Designing a minibinder against a UPF0506 domain from Digenea

The surface this binder covers, on a UPF0506 domain-containing protein from Digenea, is made mostly of loops, with a short stretch of strand. It mixes aromatic rings and leucines with acidic side chains. All the structures and binding outcomes here are computational predictions, not measured results.

The target: MQFTQTTSIFTALLMLLVVSNTERCGQLGEKCSRFYKDQLPCCWPNKCQQVDEYTGKCVTCIKTDEFCVDSSECCSKSCHLYLCT

The starting binder, 75 residues long: SESAEEIVKRHGKEKLEEFKKEAAKKGLSPEDLKKIEKMERAIDMFADLMKDVEDASEEEIKEALDKFLDKFVKA

Folding the sequences together gives this model.
């Protein structure tokens, strides 16, 4: 998100930008990540399905054999050995 | 005897050495070297995750690592 100019109307836009400042959650289908530093979360209630080492995609539930830490993240509601069943 | 973490490290090393051997037959490319590094990091990460796992069979752990590697270190 780009910050706008310091004009008077920008104060309302800046308030919106300040609320979202430098960090925001990803919407459904947007990029996310959960490995390493600089993790990018998904907006609740979406889950970050890690696609490769550095990137994930925000989904409604994590698919079978994808990385999980909690059973509630999985479409199956079951996380076993860090993989959705 | 062997912990889940140790099983992951052992099985991961076997998979990594197998890949290195096959890649060397074709002349280790820069892409092969990058994949080796990815495999090493993925194995270390999964081994850390397995430190608290106690009630899984060796076969389940090996299968989980294989799936994890397939997802994050694609050929």
């Amino acid at each position: 998100m780009q910050f706008t100019q310091t004009t008077s109307i920008f104060t309302a836009l800046l308030m919106l930008l300040v609320v979202s400042n430098t960090e925001r959650c990803g919407q459904l289908g947007e990029k996310c990540s959960r490995f390493y530093k600089d993790q990018l979360p998904c907006c609740w209630p979406n889950k970050c399905q890690q696609v490769d080492e550095y990137t994930g995609k925000c989904v409604t539930c994590i698919k079978t054999d994808e990385f999980c830490v909690d059973s509630s993240e999985c479409c199956s509601k079951s996380c076993h050995l860090y993989l959705c069943t | 005897s062997e912990s889940a973490e140790e099983i992951v490290k052992r099985h991961g090393k076997e998979k990594l050495e197998e890949f290195k051997k096959e890649a060397a037959k074709k002349g280790l490319s820069p892409e092969d070297l990058k994949k080796i590094e990815k495999m090493e990091r993925a194995i270390d990460m999964f081994a850390d995750l397995m430190k608290d796992v106690e009630d899984a069979s060796e076969e389940e752990i090996k299968e989980a690592l294989d799936k994890f590697l397939d997802k994050f270190v694609k050929a």

At the start, the binder's second helix lays M45 against the target's F35 and Y36, L49 against F67 and Y82, and M50 against L81. Its third helix brings F68 and F72 to the target's F35. Binder residues R41, K67 and K71 form salt bridges with the target's E53, D65 and E66, respectively. Each mutant is made from the best design so far and compared with it, and mutations always name binder residues.

1. The mutant with E60K, I61V, K67G and F72L is much less likely to bind, by the model. No reliable complex emerges, so only the old contacts offer clues. Glycine cannot keep K67's salt bridge to the target's D65, and leucine may fill less of F72's site around the target's F35 and F67. The starting design stays.

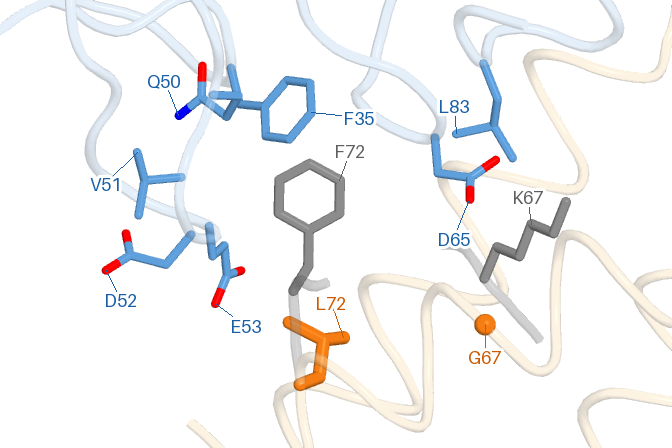
F72L and K67G overlaid on the earlier pose near the target's F35, D65 and L83, with old side chains in gray, new ones in orange and target residues in blue. These views use one predicted model apiece and draw its polar contacts as dashes; the discussion ignores those that don't recur across predictions.

2. Together, L49E, I61M and K71A are predicted to be strongly deleterious, and the model cannot place the binder with confidence. Glutamate would put a charge against the target's F67 and Y82 rings, while alanine gives up the salt bridge to its E66. Either could be costly, and the mutant is dropped.

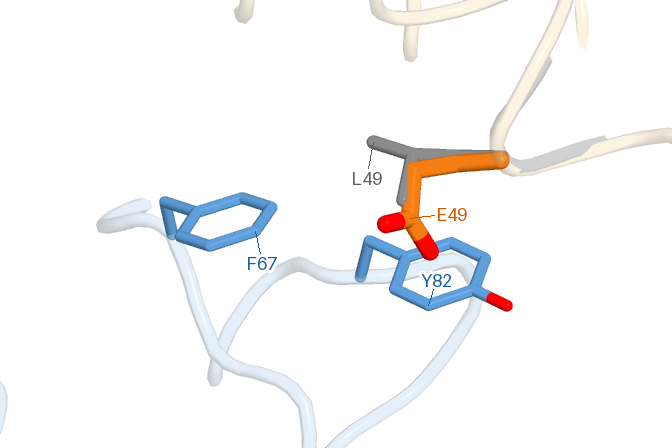
L49E overlaid on the earlier pose beside the target's F67 and Y82.

3. Combining K38R, E54S and F72M is predicted to be beneficial. M72 keeps the target's F35, Q50 and D52 and makes a backbone-to-backbone hydrogen bond with E53. The binder's F68 now reaches the target's F67, and M50 reaches Y82, so flexible methionine may let its neighbors settle closer. R38 only grazes the target and S54 has no lasting contact. All three mutations carry forward.

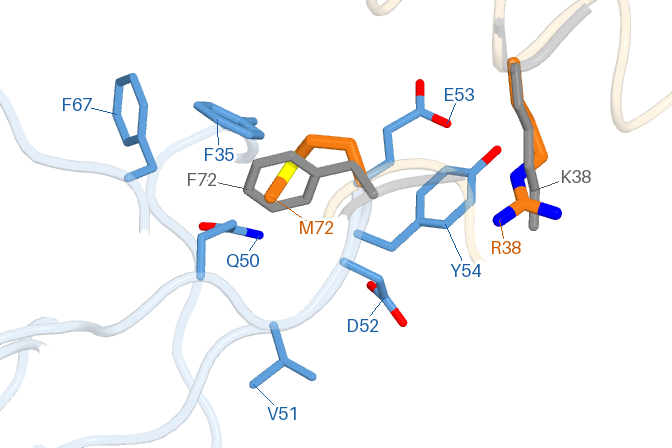
F72M and K38R with the target's F35, Q50, D52, E53 and Y54.

4. With M45H, L49Y and K71R, the binder is less likely to bind, by the model. Y49 spreads onto the target's F35 and V69, H45 still meets F35, and R71 retains the bridge to E66. The binder's M50, however, loses the target's Y82. The contacts give no clear explanation, and mutant 3 remains the best design so far.

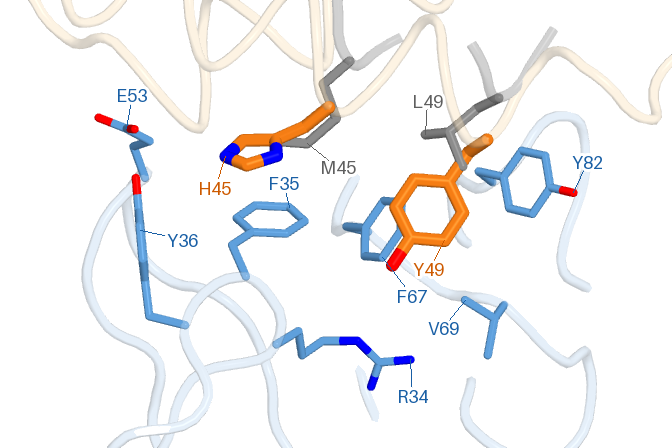
L49Y and M45H among the target's F35, Y36, F67, V69 and Y82.

5. The model makes the K9L, A42R and A64S mutant more likely to bind. Where A42 had no stable contact, arginine lies against the target's F35 and forms a salt bridge with E53, suiting a spot where a ring adjoins an acid. S64 adds a hydrogen bond to the backbone of the target's L81, while L9 stays out of the interface. Both gains plausibly help, and all three mutations are kept.

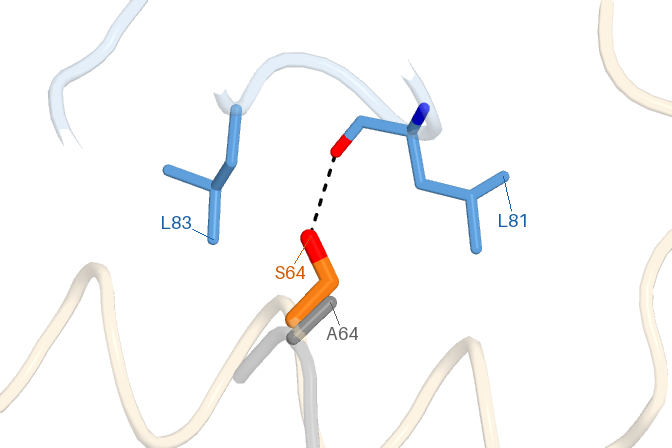
A64S beside the target's L81 and L83.

6. R38L, L49W, D52N and A56L are predicted to be highly deleterious as a set, with no dependable binding mode. Tryptophan may be too bulky for L49's place on the target's F67 and Y82, and leucine may crowd the target's L81 where A56 sat. Mutant 5 stays.

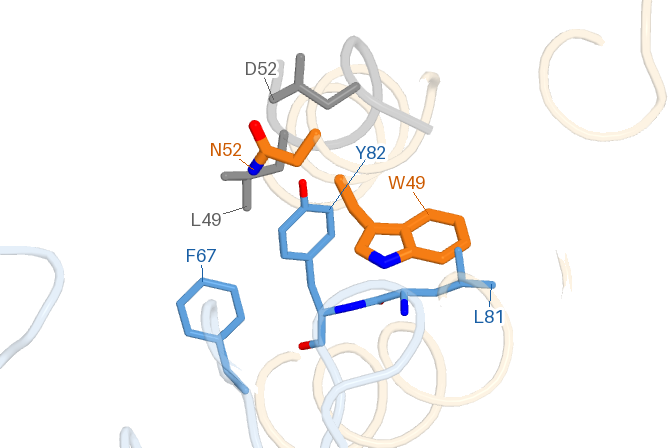
L49W and D52N overlaid on the earlier pose near the target's F67, L81 and Y82.

7. A mutant carrying F46A, M72K and A75I is far less likely to bind, by the model. A46 loses the target's Y82, I75 loses D52, and K72 only brushes V51, where methionine had rested on F35 and D52. The binder's R42 also leaves the target's F35. Thinner coverage of these rings probably contributes, and the mutations are discarded.

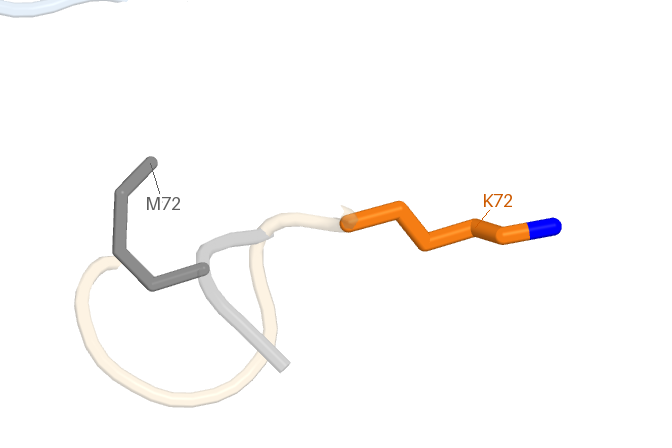
M72K with the old binder overlaid on the new pose, and no target residue near enough to draw.

8. The prediction for R41I, L49I, E60G and M72I is strongly deleterious, and the complex is left uncertain. Isoleucine cannot reproduce R41's salt bridge to the target's E53 or its hydrogen bond to Y36. Glycine and the three isoleucines, which branch close to the backbone, may also suit helices less well. None is kept.

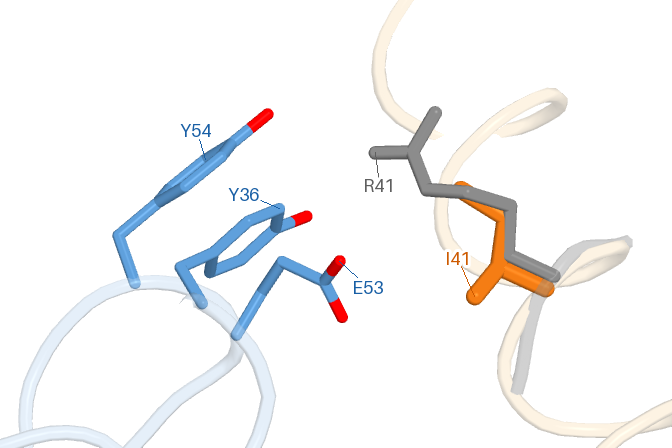
R41I overlaid on the earlier pose with the target's Y36, E53 and Y54.

9. Introducing R38Y, R41Y and R42N leaves the binder much less likely to bind, by the model. Y38 lies against the target's Y36, E53 and Y54, but Y41 only skims F35 and N42 falls out of contact. The salt bridges to the target's E53 disappear, suggesting that rings are a poor substitute for positive charge here. Mutant 5 holds.

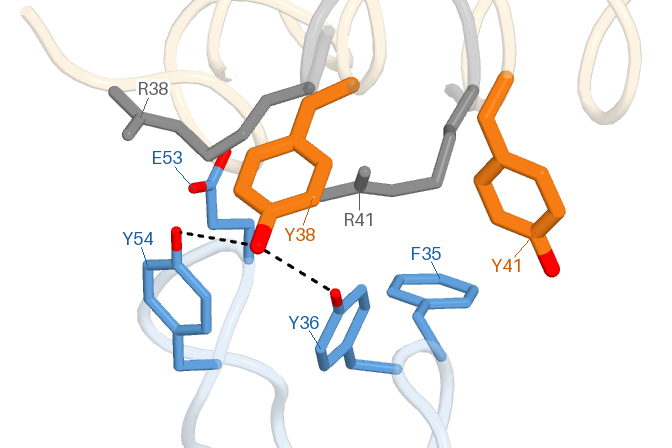
R38Y and R41Y near the target's F35, Y36, E53 and Y54.

10. R38L with F68Y and K71Q is predicted to be very deleterious. L38 keeps the target's E53 and Y54, but Y68 trades F35 for L83, and Q71 exchanges the bridge to E66 for a hydrogen bond to the D65 backbone. The binder's R42 also loses its packing against the target's F35 and E53. Uncovering F35 and losing a charge pair may both matter, and the mutant is set aside.

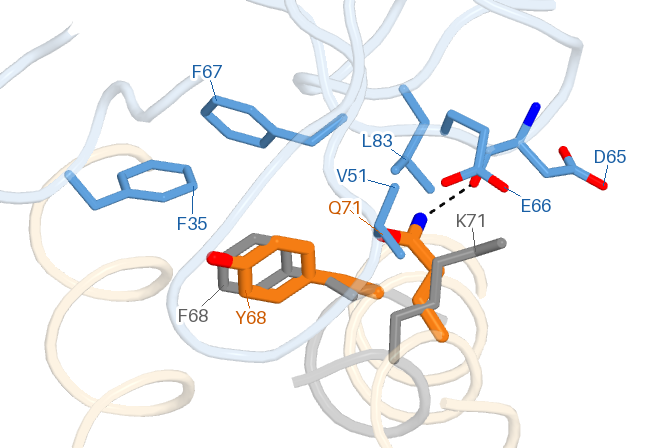
K71Q and F68Y with the target's F35, D65, E66, F67 and L83.

11. By the model, R38L, F46Y and K67M make the binder far less likely to bind. M67 still touches the target's D65 and L83 but cannot form a salt bridge, and the binder's R41 loses its bridge to E53. Y46 bonds to the target's L81 backbone while the binder's S64 stops doing so, which may be an exchange with no gain. Mutant 5 remains the best design so far.

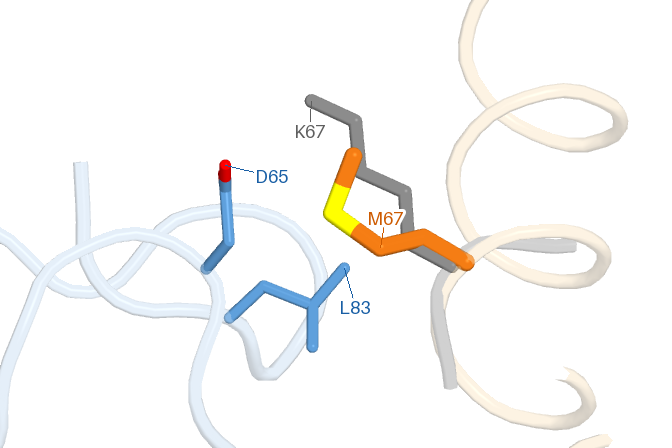
K67M beside the target's D65 and L83.

12. The trio A56R, S64M and F68M is predicted to be strongly deleterious and yields no trustworthy pose. Long side chains replace two small ones beside the target's L81, where room may be limited, and the binder loses the ring that met the target's F35 and F67. These mutations are dropped.

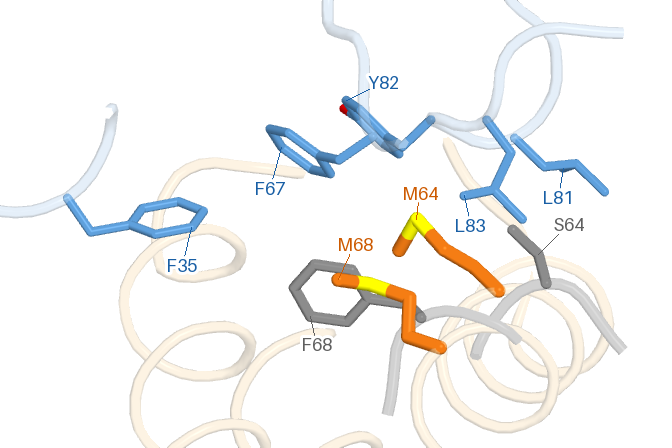
S64M and F68M near the target's F35, F67, L81, Y82 and L83.

13. With F19L, K34E, K62E and K74G, the binder is more likely to bind, by the model. Only E34 touches the target, resting against Y54 and hydrogen-bonding to it, as a carboxylate can with a tyrosine hydroxyl. The binder's R41 also switches its hydrogen bond from the target's Y36 to Y54. Removing three lysines might help too, but the contacts cannot show how. All four mutations carry forward.

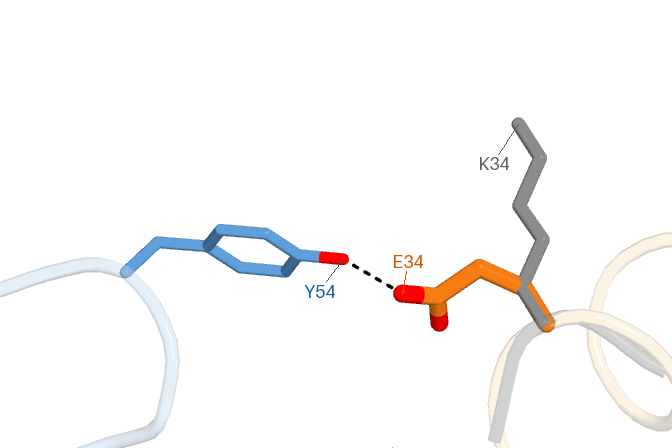
K34E beside the target's Y54.

14. K15R, E34K, R42A and F46Y are jointly predicted to be deleterious. Two are reversions: K34 lets go of the target's Y54, and A42 abandons F35 and E53. Y46 again bonds to the target's L81 backbone as the binder's S64 loses that bond, and R15 stays clear. This is consistent with E34 and R42 being useful, without isolating either. Mutant 13 stays.

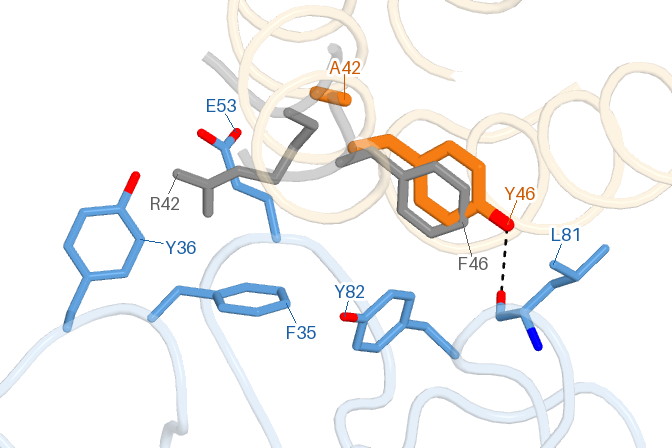
F46Y and R42A with the target's F35, E53, L81 and Y82.

15. The R42E, E60R, K67M and M72W mutant is much less likely to bind, by the model, which finds no convincing placement. E42 would face the like-charged E53 of the target, M67 forfeits the bridge to D65, and tryptophan may overfill methionine's site. Nothing carries forward.

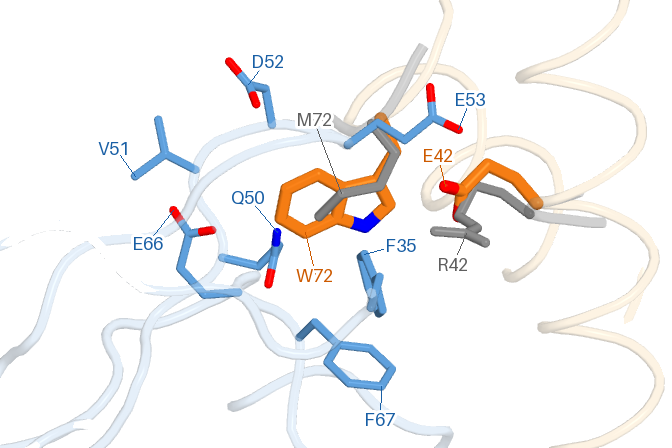
M72W and R42E near the target's F35, Q50, D52 and E53.

16. R42L, M50W and M72K are predicted to be highly deleterious in combination. K72 gains a salt bridge to the target's E66 and a hydrogen bond to the Q50 backbone, and W50 keeps L81 and Y82. But L42 has no charge for the target's E53, and the binder's E34 and R38 both lose Y54. Those losses may outweigh the gains, and the mutant is dropped.

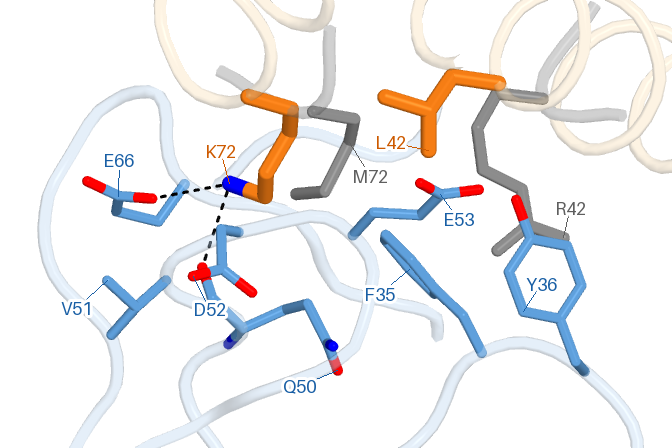
M72K and R42L with the target's F35, Q50, E53 and E66.

17. The model rates R38M, R42N, L49W and A56W as making the binder far less likely to bind, and gives no reliable complex. Two arginines vanish from beside the target's E53, while tryptophans may crowd its F67, Y82 and L81. Mutant 13 holds.

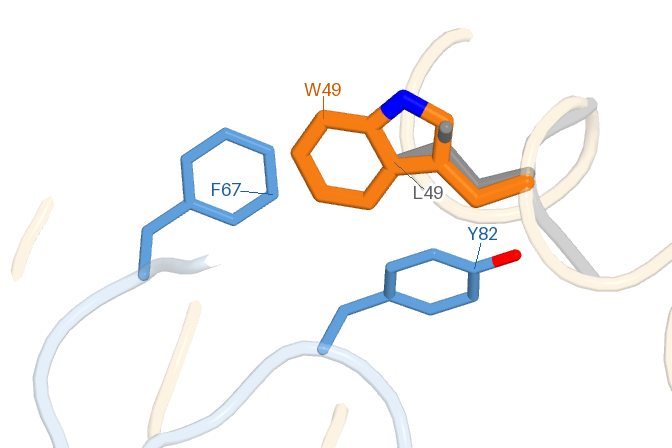
L49W overlaid on the earlier pose beside the target's F67 and Y82.

18. E34Q, F46I and L49N together are predicted to be strongly deleterious, with the binder's position unresolved. Small, polar asparagine seems ill suited to the target's F67 and Y82, and isoleucine removes a partner ring from Y82. Glutamine could still hydrogen-bond to the target's Y54, though its role is unknown. The mutant is not kept.

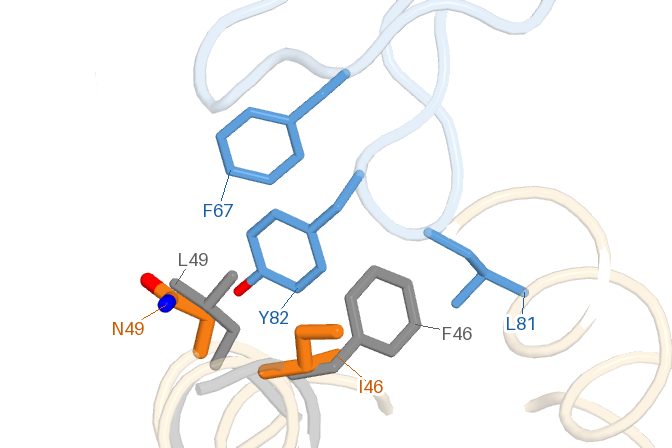
L49N and F46I overlaid on the earlier pose near the target's F67, L81 and Y82.

The best design overall is mutant 13, which also carries the mutations of mutants 3 and 5. By the model, it is far more likely to bind than the starting design, and its interface is predicted with confidence.

Its sequence: SESAEEIVLRHGKEKLEELKKEAAKKGLSPEDLEKIERMERRIDMFADLMKDVSDASEEEIEESLDKFLDKMVGA

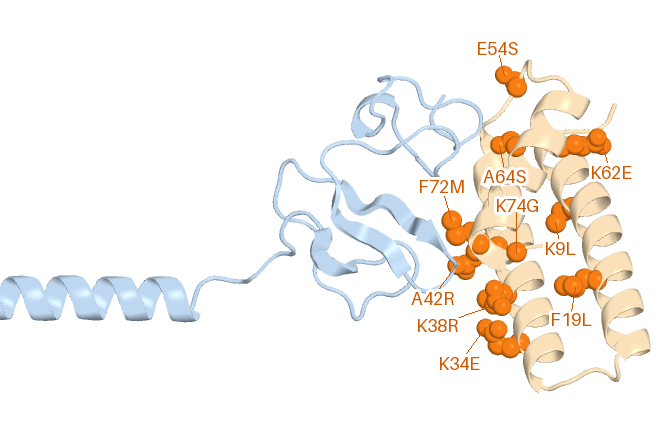
The final complex, with the target in pale blue, the binder in pale orange and side chains that differ from the start as orange spheres.

Since every mutant changes several residues, the preferences at single positions are inferences. The predictions favor a nonpolar core over the target's F35, F67, L81 and Y82, supplied by the binder's M45, F46, L49, M50, F68 and M72. Every mutant that replaces L49 fares worse, as does every one that replaces M72. Beside the target's L81 they favor modest side chains: the binder's V53, A56 and S64, whose hydroxyl can reach the backbone.

Around that core, the predictions favor the binder's R41 and R42 for the target's E53, K67 for D65, and K71 for E66. The binder's E34, R38 and R41 gather around the target's Y54. The predictions disfavor neutralizing or reversing the salt-bridging charges, putting polar or bulky groups at binder position 49, placing large side chains at positions 56 and 64, and trading these interactions for extra contacts elsewhere.